Student: What are the two sequences we start from?

Tutor: The target is a DUF1828 domain-containing protein from Lactobacillus crispatus, possibly one domain of it. The binder is an antibody Fv, with a heavy chain (HC) and a light chain (LC).
Target sequence: MDVYSNSDSLLINRIFDSDDRTTYEMKFLDLNKEEIRVSYVKKEKRYTDEGYTLYLLSEKRKECRLDTLSPELYGALDKIAKKYGVTLINNELMIDKDSSENNIKHYEMANLLNCILAINSLIRFTDIFAHN
Starting binder, HC then LC: VH: DVQLQESGPSLVKPSQTLSLTCSVTGDFVPGLAWSWIRKFPGNRLEYMGYVLSPYHAKYNPSLKSRISITRDTSKNQYYLDLNSVTTEDTATYYCANNSLIYWGQGTLVTVSA VL: DIVLTQSPATLSVTPGNSVSLSCRASQSISFLLHWYQQKSHESPRLLIKAADERVSGIPSRFSGSGSGTDFTLSINSVETEDFGMYFCQQDLSTVYTFGGGTKLEIK

Predicted structure:
């Protein structure tokens, strides 16, 4: 019948589940006003944004006639990610399950979400500087 | 540099699924989106959609119920599946990167009985 | 649903003369308009990005102008290698749309 069940909180919904991964949709909006999605890759025991955050950033920057991702900006994003325990590799944000000493349920997924939100917020501030 | 090449059948019968492969060589950057575009007889271009990752793809609304664009990162390949084709789907099909700077050479697909 | 209307559909020109091609958008797309050339049996080639920025390697006889809804591609002193199709493309929506094209042919 249904592939998915609503076993999560009001803010997090499981929207897809396969042998490879589970995808969650969160009641938080990105720069396109779309709900943020995070996938859990089962074999790697890893949460990931599947590269969407930096893709969206690249698209928004060209709307302001900015270069896509400079080395300086990429370095700043990497520093932000590290503060959340998130790894940025090849435009993908990821965090391993159980990578923290914290026992709070879904702690790593929440950190990835907070990282995504922080990066989205940073982009909104750079729009102020991109005005012609 | 990035090079793209389309492959697949040149003839498909009505009601069947059109399946094409885009093979990418050169510098590959995971997380970049890759697109499919088609050119109809009469030179009209239509953007079909893109894929970024297994769950992040976006399609032209006119094709949404019939189209699937997917990727296999281990093979550096991108796929187009277009279901329930008709003669109106006869076109030259191109793959391209999302900025539409790098295009494949195009492959003509004819839909006829 | 951003519709791009290109005119004229066909433009016959003697080499050495100058031409202008029009692209009109159904709503404002700011400067997010790109121009492509497609010669027979070739893939589309980007000429002008963001309305007026010539891509590296494109001859200086190509130039673009406009913003909002009205855009123009100008070719000064057309050469025989310039004949073919020209398309505009909007980049405001992530589902891009193209104009119907203008065929540039020898008179």
């Amino acid at each position: 019948m249904d592939v998915y069940s609503n076993s999560d909180s009001l803010l997090i919904n499981r929207i897809f589940d396969s042998d490879d991964r589970t995808t969650y949709e969160m009641k938080f909006l990105d720069l396109n006003k779309e709900e943020i999605r995070v996938s859990y890759v089962k074999k790697e025991k890893r949460y990931t944004d599947e590269g969407y955050t930096l893709y969206l950033l690249s698209e928004k920057r060209k709307e302001c006639r900015l270069d896509t991702l400079s080395p300086e900006l990429y370095g700043a994003l990497d520093k932000i990610a590290k503060k959340y325990g998130v790894t940025l590799i090849n435009n993908e944000l990821m965090i391993d399950k159980d990578s923290s000493e914290n026992n709070i349920k879904h702690y790593e997924m929440a950190n990835l979400l907070n990282c995504i939100l922080a990066i989205n917020s940073l982009i909104r501030f750079t729009d102020i500087f991109a005005h012609n | 540099d990035v090079q793209l090449q389309e492959s697949g059948p040149s003839l498909v019968k009505p009601s069947q699924t059109l399946s094409l492969t885009c093979s990418v060589t050169g510098d590959f950057v995971p997380g970049l989106a890759w697109s499919w575009i088609r050119k109809f007889p009469g030179n009209r271009l239509e953007y079909m959609g893109y894929v970024l990752s297994p769950y992040h793809a976006k399609y032209n609304p006119s094709l949404k119920s019939r189209i699937s664009i997917t990727r296999d990162t281990s093979k550096n390949q991108y796929y187009l599946d277009l279901n329930s084709v008709t003669t109106e789907d006869t076109a030259t099909y191109y793959c391209a990167n999302n900025s539409l700077i790098y295009w494949g050479q195009g492959t003509l697909v004819t839909v006829s009985a | 649903d951003i519709v791009l209307t290109q005119s004229p559909a066909t433009l016959s020109v003697t080499p050495g003369n100058s031409v202008s091609l029009s692209c009109r958008a159904s709503q404002s797309i700011s400067f997010l308009l790109h121009w492509y050339q497609q010669k027979s049996h070739e893939s589309p080639r980007l000429l002008i990005k963001a309305a007026d920025e010539r891509v590296s390697g494109i001859p200086s006889r190509f130039s673009g102008s406009g913003s909002g809804t009205d855009f123009t591609l100008s070719i000064n002193s057309v050469e025989t290698e310039d004949f073919g199709m020209y398309f505009c493309q909007q980049d405001l929506s992530t589902v891009y749309t193209f104009g119907g094209g203008t065929k540039l042919e020898i008179k």
Residues are numbered sequentially along each chain shown, not by an antibody scheme. The structures and the binding outcomes alike are computed estimates; nobody has measured them.

Student: Where does the starting design sit on the target?

Tutor: In the model, the heavy chain covers target Tyr52 and Tyr55 with HC Ala33, Tyr50, Leu52 and His56. HC Tyr55 packs against target Phe16 and Thr23, HC Ser53 hydrogen-bonds to target Glu50, and HC Pro30 rests on target Asn90. The light chain handles a charged stretch: LC Phe31 lies on target Glu63 and Arg65, LC Glu53 pairs with Arg65, and LC Asp91 pairs with Lys62 while sitting near the like-charged Glu59.

Student: First trial: is arginine in place of HC Tyr55, together with arginine in place of LC Asp91, a favourable change for binding the target?

Tutor: No, it is predicted to be unfavourable, so the starting design stays the reference. HC Tyr55, in CDR-H2, gives up an aromatic ring that packed on target Phe16 and Thr23. LC Asp91, in CDR-L3, gives up its salt bridge with target Lys62, and a positive charge there would probably repel that lysine. The model doesn't place either arginine confidently, and the two effects can't be separated.

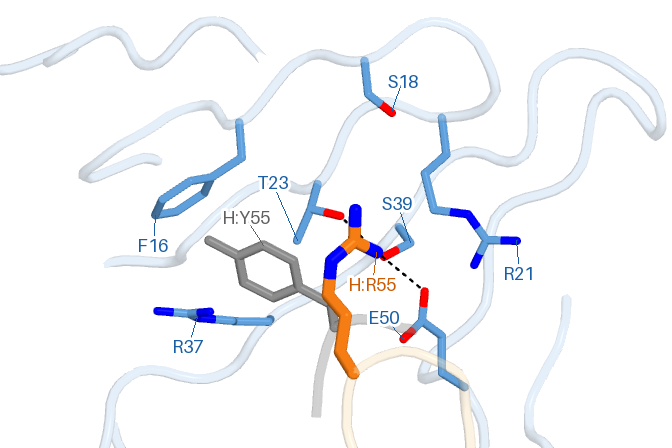
Arginine in place of HC Tyr55, with the old side chain in gray, the new one in orange and target Phe16, Ser18, Arg21, Thr23, Arg37, Ser39 and Glu50 in blue. Here and below, any dashes link polar atoms that lie close in one sampled model; the text goes by what most predictions agree on, which may be fewer bonds.

Student: Next trial: is the variant with alanine in place of HC Ser53 better, worse, or the same as the best design so far?

Tutor: Worse, by prediction, and it is not carried forward. HC Ser53, in CDR-H2, both touches target Glu50 and hydrogen-bonds to it. Alanine is similarly small but its side chain can't hydrogen-bond, which probably accounts for the loss. This substitution was made alone, so the result belongs to it, although the new pose is uncertain.

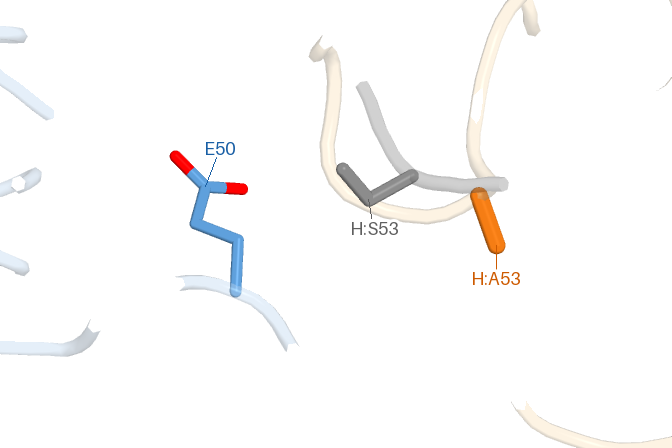
Alanine in place of HC Ser53, with target Glu50.

Student: Would it be correct to say that proline in place of HC Ala33, phenylalanine in place of HC Tyr55 and glutamate in place of LC Thr94 together outperform the best design so far?

Tutor: Correct; the trio is predicted to bind better and becomes the new best. HC Pro33, in CDR-H1, still packs on target Tyr55, and HC Phe55 still packs on target Phe16 and Thr23. LC Thr94 had no steady contact, whereas LC Glu94 hydrogen-bonds to target Tyr55. HC Tyr50 also gains a hydrogen bond to that tyrosine, while HC Asn98 loses its bond to Glu59. The new polar contacts may help, but no single substitution can claim the gain.

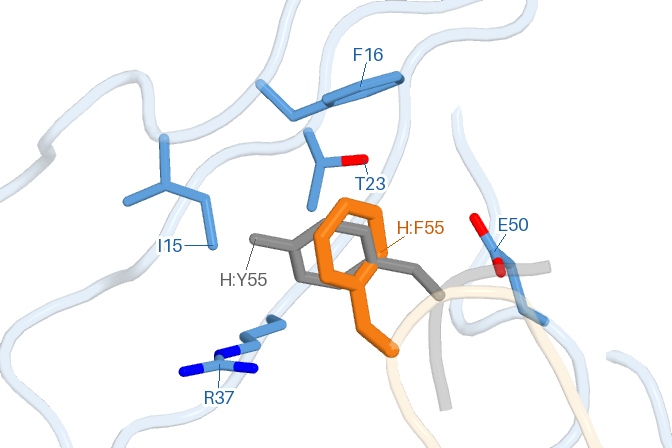
Phenylalanine in place of HC Tyr55, with target Ile15, Phe16, Thr23, Arg37 and Glu50.

Student: Give a verdict on methionine in place of HC Leu52, tryptophan in place of LC Phe31 and serine in place of LC Tyr96: tighter, looser, or the same?

Tutor: Looser, the predictions say, so the previous trial's design stands. HC Leu52 was packing on target Tyr52 and LC Phe31 on target Arg65; LC Tyr96 had no steady target contact. Both working side chains are exchanged for other large, nonpolar ones, so perhaps shape matters here. With no confident placement for the new residues, the contacts can't say which change hurts.

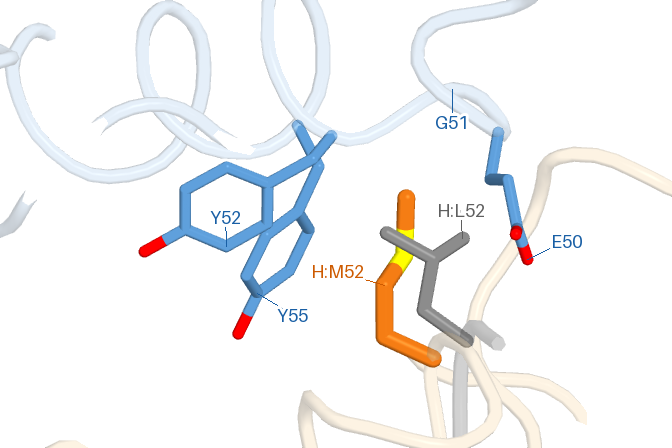
Methionine in place of HC Leu52, with target Glu50, Gly51, Tyr52 and Tyr55.

Student: Is arginine in place of HC Ser53, with asparagine in place of LC Ser30 and glutamate in place of LC Asp91, favourable for binding?

Tutor: No, it is predicted to be strongly unfavourable, and it is dropped. HC Ser53 again loses its hydrogen bond to target Glu50. Arginine's charge should suit that glutamate, so its bulk is the likelier problem. LC Asp91 held a salt bridge with target Lys62, and glutamate keeps the charge on a longer side chain. LC Ser30 had no steady contact. None of the new residues is confidently placed, and the blame can't be divided.

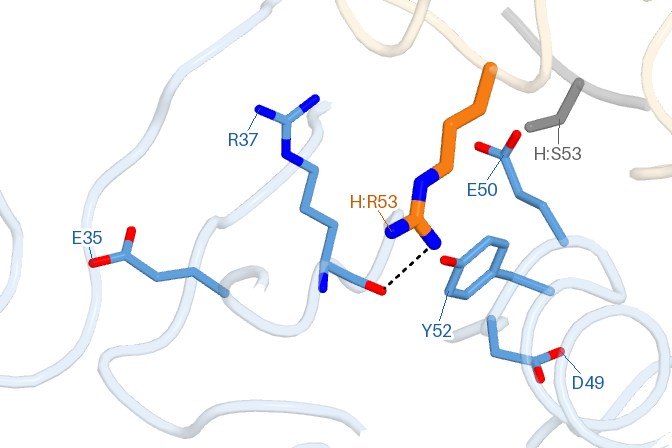
Arginine in place of HC Ser53, with target Glu35, Arg37, Asp49, Glu50 and Tyr52.

Student: How does serine in place of HC Pro54 compare with the best design so far: better, worse, or the same?

Tutor: Better, according to the predictions, and it is carried forward. HC Pro54, in CDR-H2, only grazed target Glu50. HC Ser54 makes a hydrogen bond to Glu50 through its backbone. Proline has no backbone N–H to offer, so relieving that restriction may be what helps. As a lone substitution, it earns the credit itself.

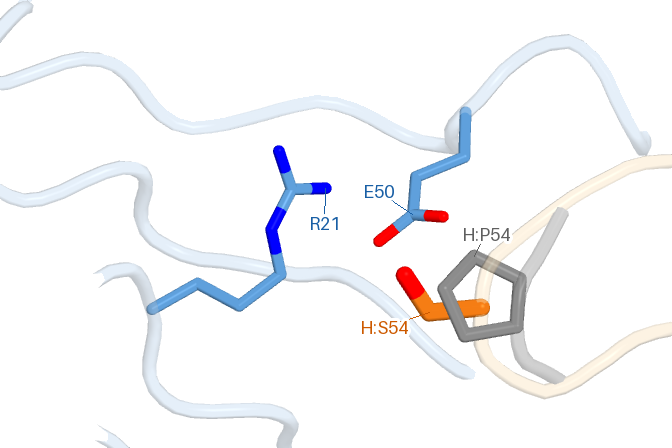
Serine in place of HC Pro54, with target Arg21 and Glu50.

Student: Does the variant with isoleucine in place of HC Val29, serine in place of HC Pro30 and leucine in place of HC Ser54 outperform that design?

Tutor: It does, by prediction, and becomes the new best. In CDR-H1, HC Ile29 loses the contact Val29 had with target Asn90, but HC Ser30 hydrogen-bonds to target Glu92, where proline had only grazed Asn90. HC Leu54 trades the backbone bond to Glu50 for packing on target Phe16. The unchanged HC Arg71 now pairs with Glu50, though it sits near the like-charged Arg21. New polar and nonpolar contacts both appear, so the gain belongs to the group.

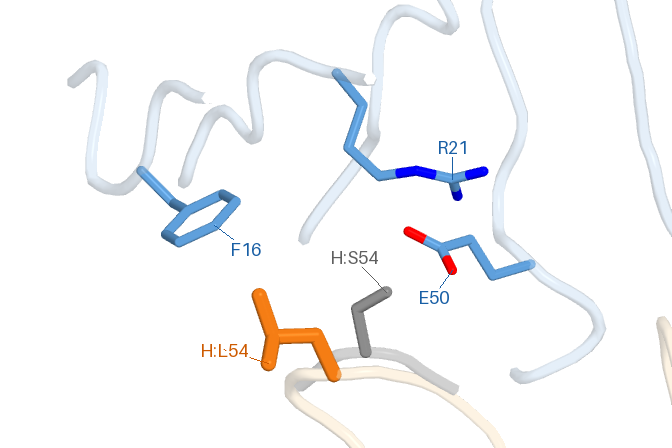
Leucine in place of HC Ser54, with target Phe16, Arg21 and Glu50.

Student: Verdict on asparagine in place of LC Phe31, threonine in place of LC Ser93 and glutamine in place of LC Glu94: tighter, looser, or the same?

Tutor: Looser, as modelled, so nothing changes in the best design. LC Asn31 loses the packing on target Arg65, and salt bridges from LC Asp52 and Glu53 to that arginine vanish too; a new one from LC Asp91 doesn't appear to make up for them. LC Gln94 sheds a charge near target Glu59 but also loses the hydrogen bond to Tyr55. LC position 93 has no steady contact either way. A small polar side chain probably covers Arg65 less well than a ring, though the trial doesn't isolate that.

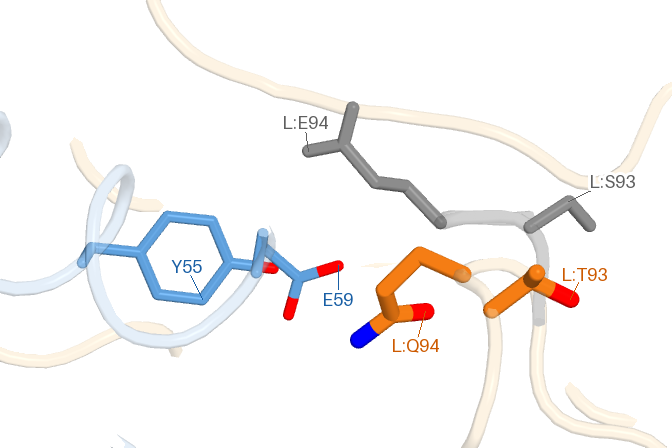
Glutamine in place of LC Glu94 and threonine in place of LC Ser93, with target Tyr55 and Glu59.

Student: Is serine in place of HC Leu54, along with serine in place of LC Asp91, a favourable change?

Tutor: Yes, favourable by prediction, and it becomes the new best. HC Leu54 gives up target Phe16, while HC Ser54 hydrogen-bonds to target Arg21 and Glu50 through its side chain and to Glu50 through its backbone. LC Ser91 keeps the backbone bond to target Lys62 that Asp91 was making, and LC Leu92 adds another. A small polar residue seems well suited to the charged pair at HC position 54, but the two substitutions share the credit.

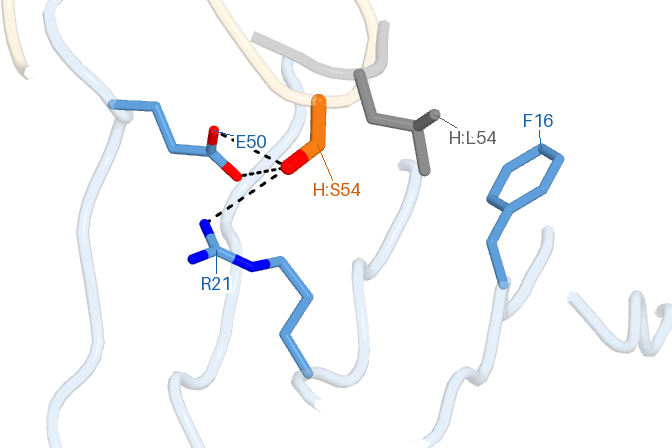
Serine in place of HC Leu54, with target Phe16, Arg21 and Glu50.

Student: Is the variant with tyrosine in place of HC Phe55, asparagine in place of LC Phe31 and isoleucine in place of LC Val95 better, worse, or the same?

Tutor: Worse, on the computed ranking, and it is set aside. HC Phe55 had been packing on target Met1, Phe16, Thr23 and Arg37. Tyrosine gains hydrogen bonds to the backbone of Arg37 and Asp49 but loses Met1 and Phe16. LC Asn31 loses Glu63, Cys64 and Arg65, and LC Val95 had no steady contact to lose. The whole pose shifts, so the cause stays open; losing nonpolar packing may be part of it.

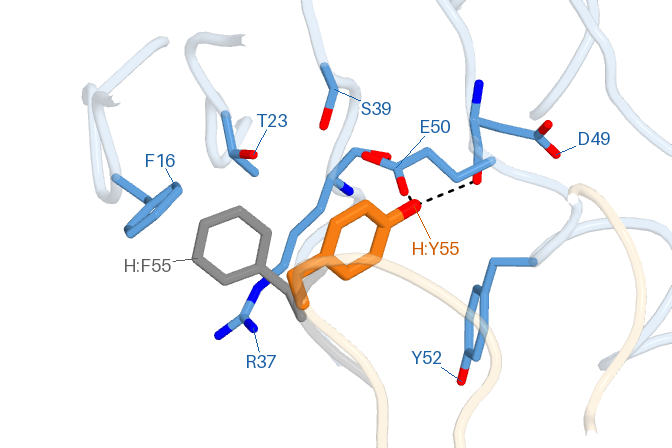
Tyrosine in place of HC Phe55, with target Phe16, Thr23, Arg37, Ser39, Asp49, Glu50 and Tyr52.

Student: Leucine in place of HC Ser54 returns, now with asparagine in place of LC Phe31. Is it correct that this pair outperforms the best design so far?

Tutor: Incorrect; it is predicted to underperform, and the best design is unchanged. HC Leu54 packs on target Phe16 again but forfeits the hydrogen bonds to Arg21 and Glu50. LC Asn31 again makes no steady contact, and bonds from LC Ala50 and Asp52 to target Arg65 disappear as the pose shifts. Polar losses on both chains plausibly outweigh one nonpolar gain, without showing which matters more.

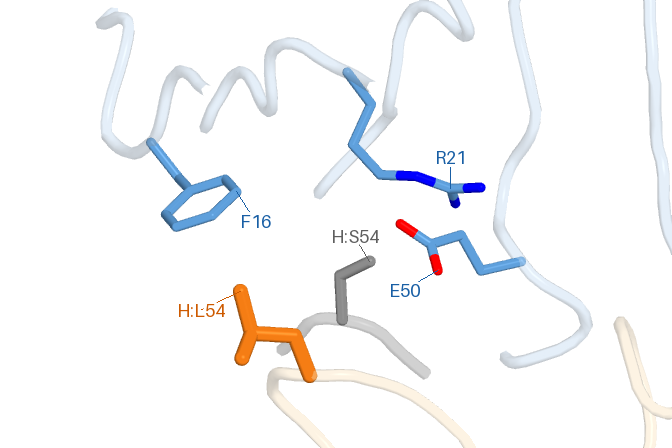
Leucine in place of HC Ser54, with target Phe16, Arg21 and Glu50.

Student: And asparagine in place of HC Phe55, on its own: tighter, looser, or the same?

Tutor: Much looser, by prediction, and it is rejected. Of the four target residues Phe55 packs on, Asn55 keeps only Thr23, losing Met1, Phe16 and Arg37. Asparagine is smaller and polar, so it probably can't fill this nonpolar spot. Nothing else changed, so the large loss is due to this substitution.

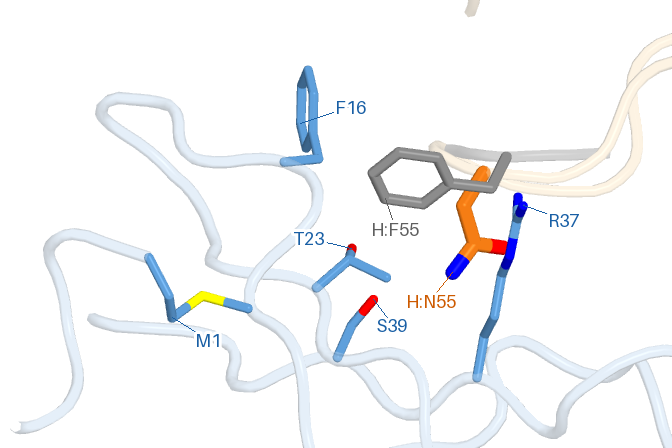
Asparagine in place of HC Phe55, with target Met1, Phe16, Thr23, Arg37 and Ser39.

Student: Would glycine in place of HC Ser30 plus asparagine in place of HC Leu52 be favourable?

Tutor: No, the pair is predicted to be strongly unfavourable, and it goes no further. HC Ser30 hydrogen-bonds to target Glu92, and glycine has no side chain to do so. HC Leu52 packs on target Tyr52 and Tyr55, where a polar asparagine is probably a poorer partner. The modelled pose is uncertain, and the shares of the loss are unknown.

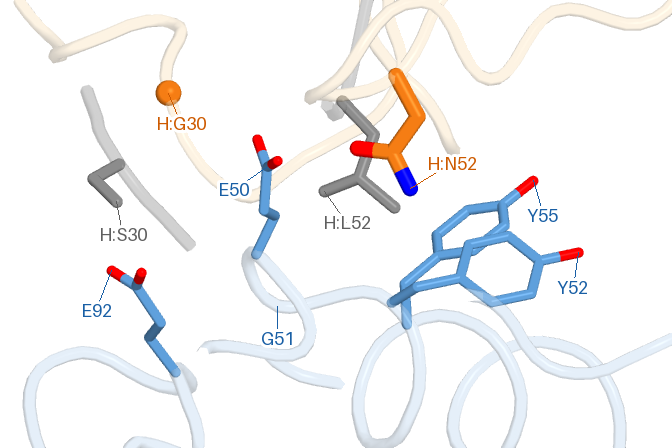
Asparagine in place of HC Leu52 and glycine in place of HC Ser30, with target Glu50, Gly51, Tyr52, Tyr55 and Glu92.

Student: How does isoleucine in place of HC Leu52, with asparagine in place of LC Phe31 and isoleucine in place of LC Val95, compare with the best design so far?

Tutor: It is worse, the predictions indicate, and is not adopted. HC Ile52 still packs on both target tyrosines, so the listed contacts show no fault there. LC Asn31 loses Glu63, Cys64 and Arg65, the pose shifts, and LC Ala50 and Asp52 lose their bonds to Arg65. That points towards the light chain, but only as an inference. LC position 95 touches nothing steadily before or after.

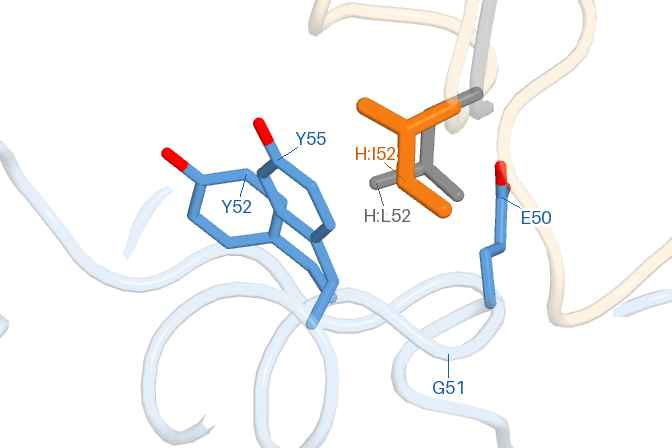
Isoleucine in place of HC Leu52, with target Glu50, Gly51, Tyr52 and Tyr55.

Student: Does the variant with leucine in place of HC Phe28 and phenylalanine in place of HC Leu32 outperform the best design so far?

Tutor: No; it is predicted to perform on par, so the best design stays. HC Leu28 grazes target Asn90 just as Phe28 did. HC Phe32 packs on Asn90 and Asn91, where leucine only brushed Asn91, and HC Ser30 adds a backbone bond to Asn90. The contacts don't explain why these additions bring no gain.

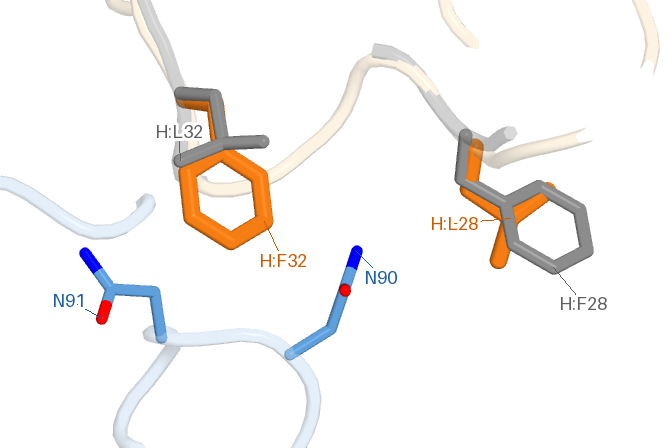
Phenylalanine in place of HC Leu32 and leucine in place of HC Phe28, with target Asn90 and Asn91.

Student: Which design is the overall best?

Tutor: The one with serine at both HC position 54 and LC position 91. It is predicted to bind far better than the start, and its modelled interface is confident.
Final design, HC then LC: VH: DVQLQESGPSLVKPSQTLSLTCSVTGDFISGLPWSWIRKFPGNRLEYMGYVLSSFHAKYNPSLKSRISITRDTSKNQYYLDLNSVTTEDTATYYCANNSLIYWGQGTLVTVSA VL: DIVLTQSPATLSVTPGNSVSLSCRASQSISFLLHWYQQKSHESPRLLIKAADERVSGIPSRFSGSGSGTDFTLSINSVETEDFGMYFCQQSLSEVYTFGGGTKLEIK

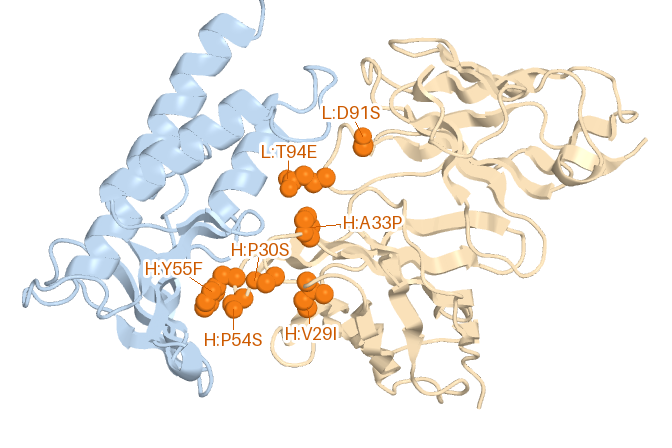
The whole final complex, target in pale blue and binder in pale orange, with the side chains that differ from the start as orange spheres.

Student: So what does this target want from a binder?

Tutor: The predictions favor a nonpolar aromatic ring at HC position 55, against target Phe16 and its neighbours. Asparagine alone there is costly; arginine and tyrosine also appear in losing combinations. Near target Glu50, keep HC Ser53: alanine alone is worse, and arginine is in a far worse group. At HC position 54, serine beats proline on its own. Leucine there has a mixed record, in one better group and one worse.

Student: And the positions tested only in company?

Tutor: Those lessons are more tentative. Keep HC Leu52 over target Tyr52 and Tyr55, since methionine, asparagine and isoleucine all sit in losing groups. Keep LC Phe31 by target Arg65: tryptophan and, repeatedly, asparagine accompany losses. Preserve the acidic LC Asp52 and Glu53 that pair with that arginine. HC Ser30 suits target Glu92, and LC Glu94 suits target Tyr55 despite nearby Glu59. At LC position 91, serine is in a better group, while arginine and glutamate are in worse ones. Above all, avoid putting small polar residues where rings pack, and don't assume that added contacts mean stronger predicted binding.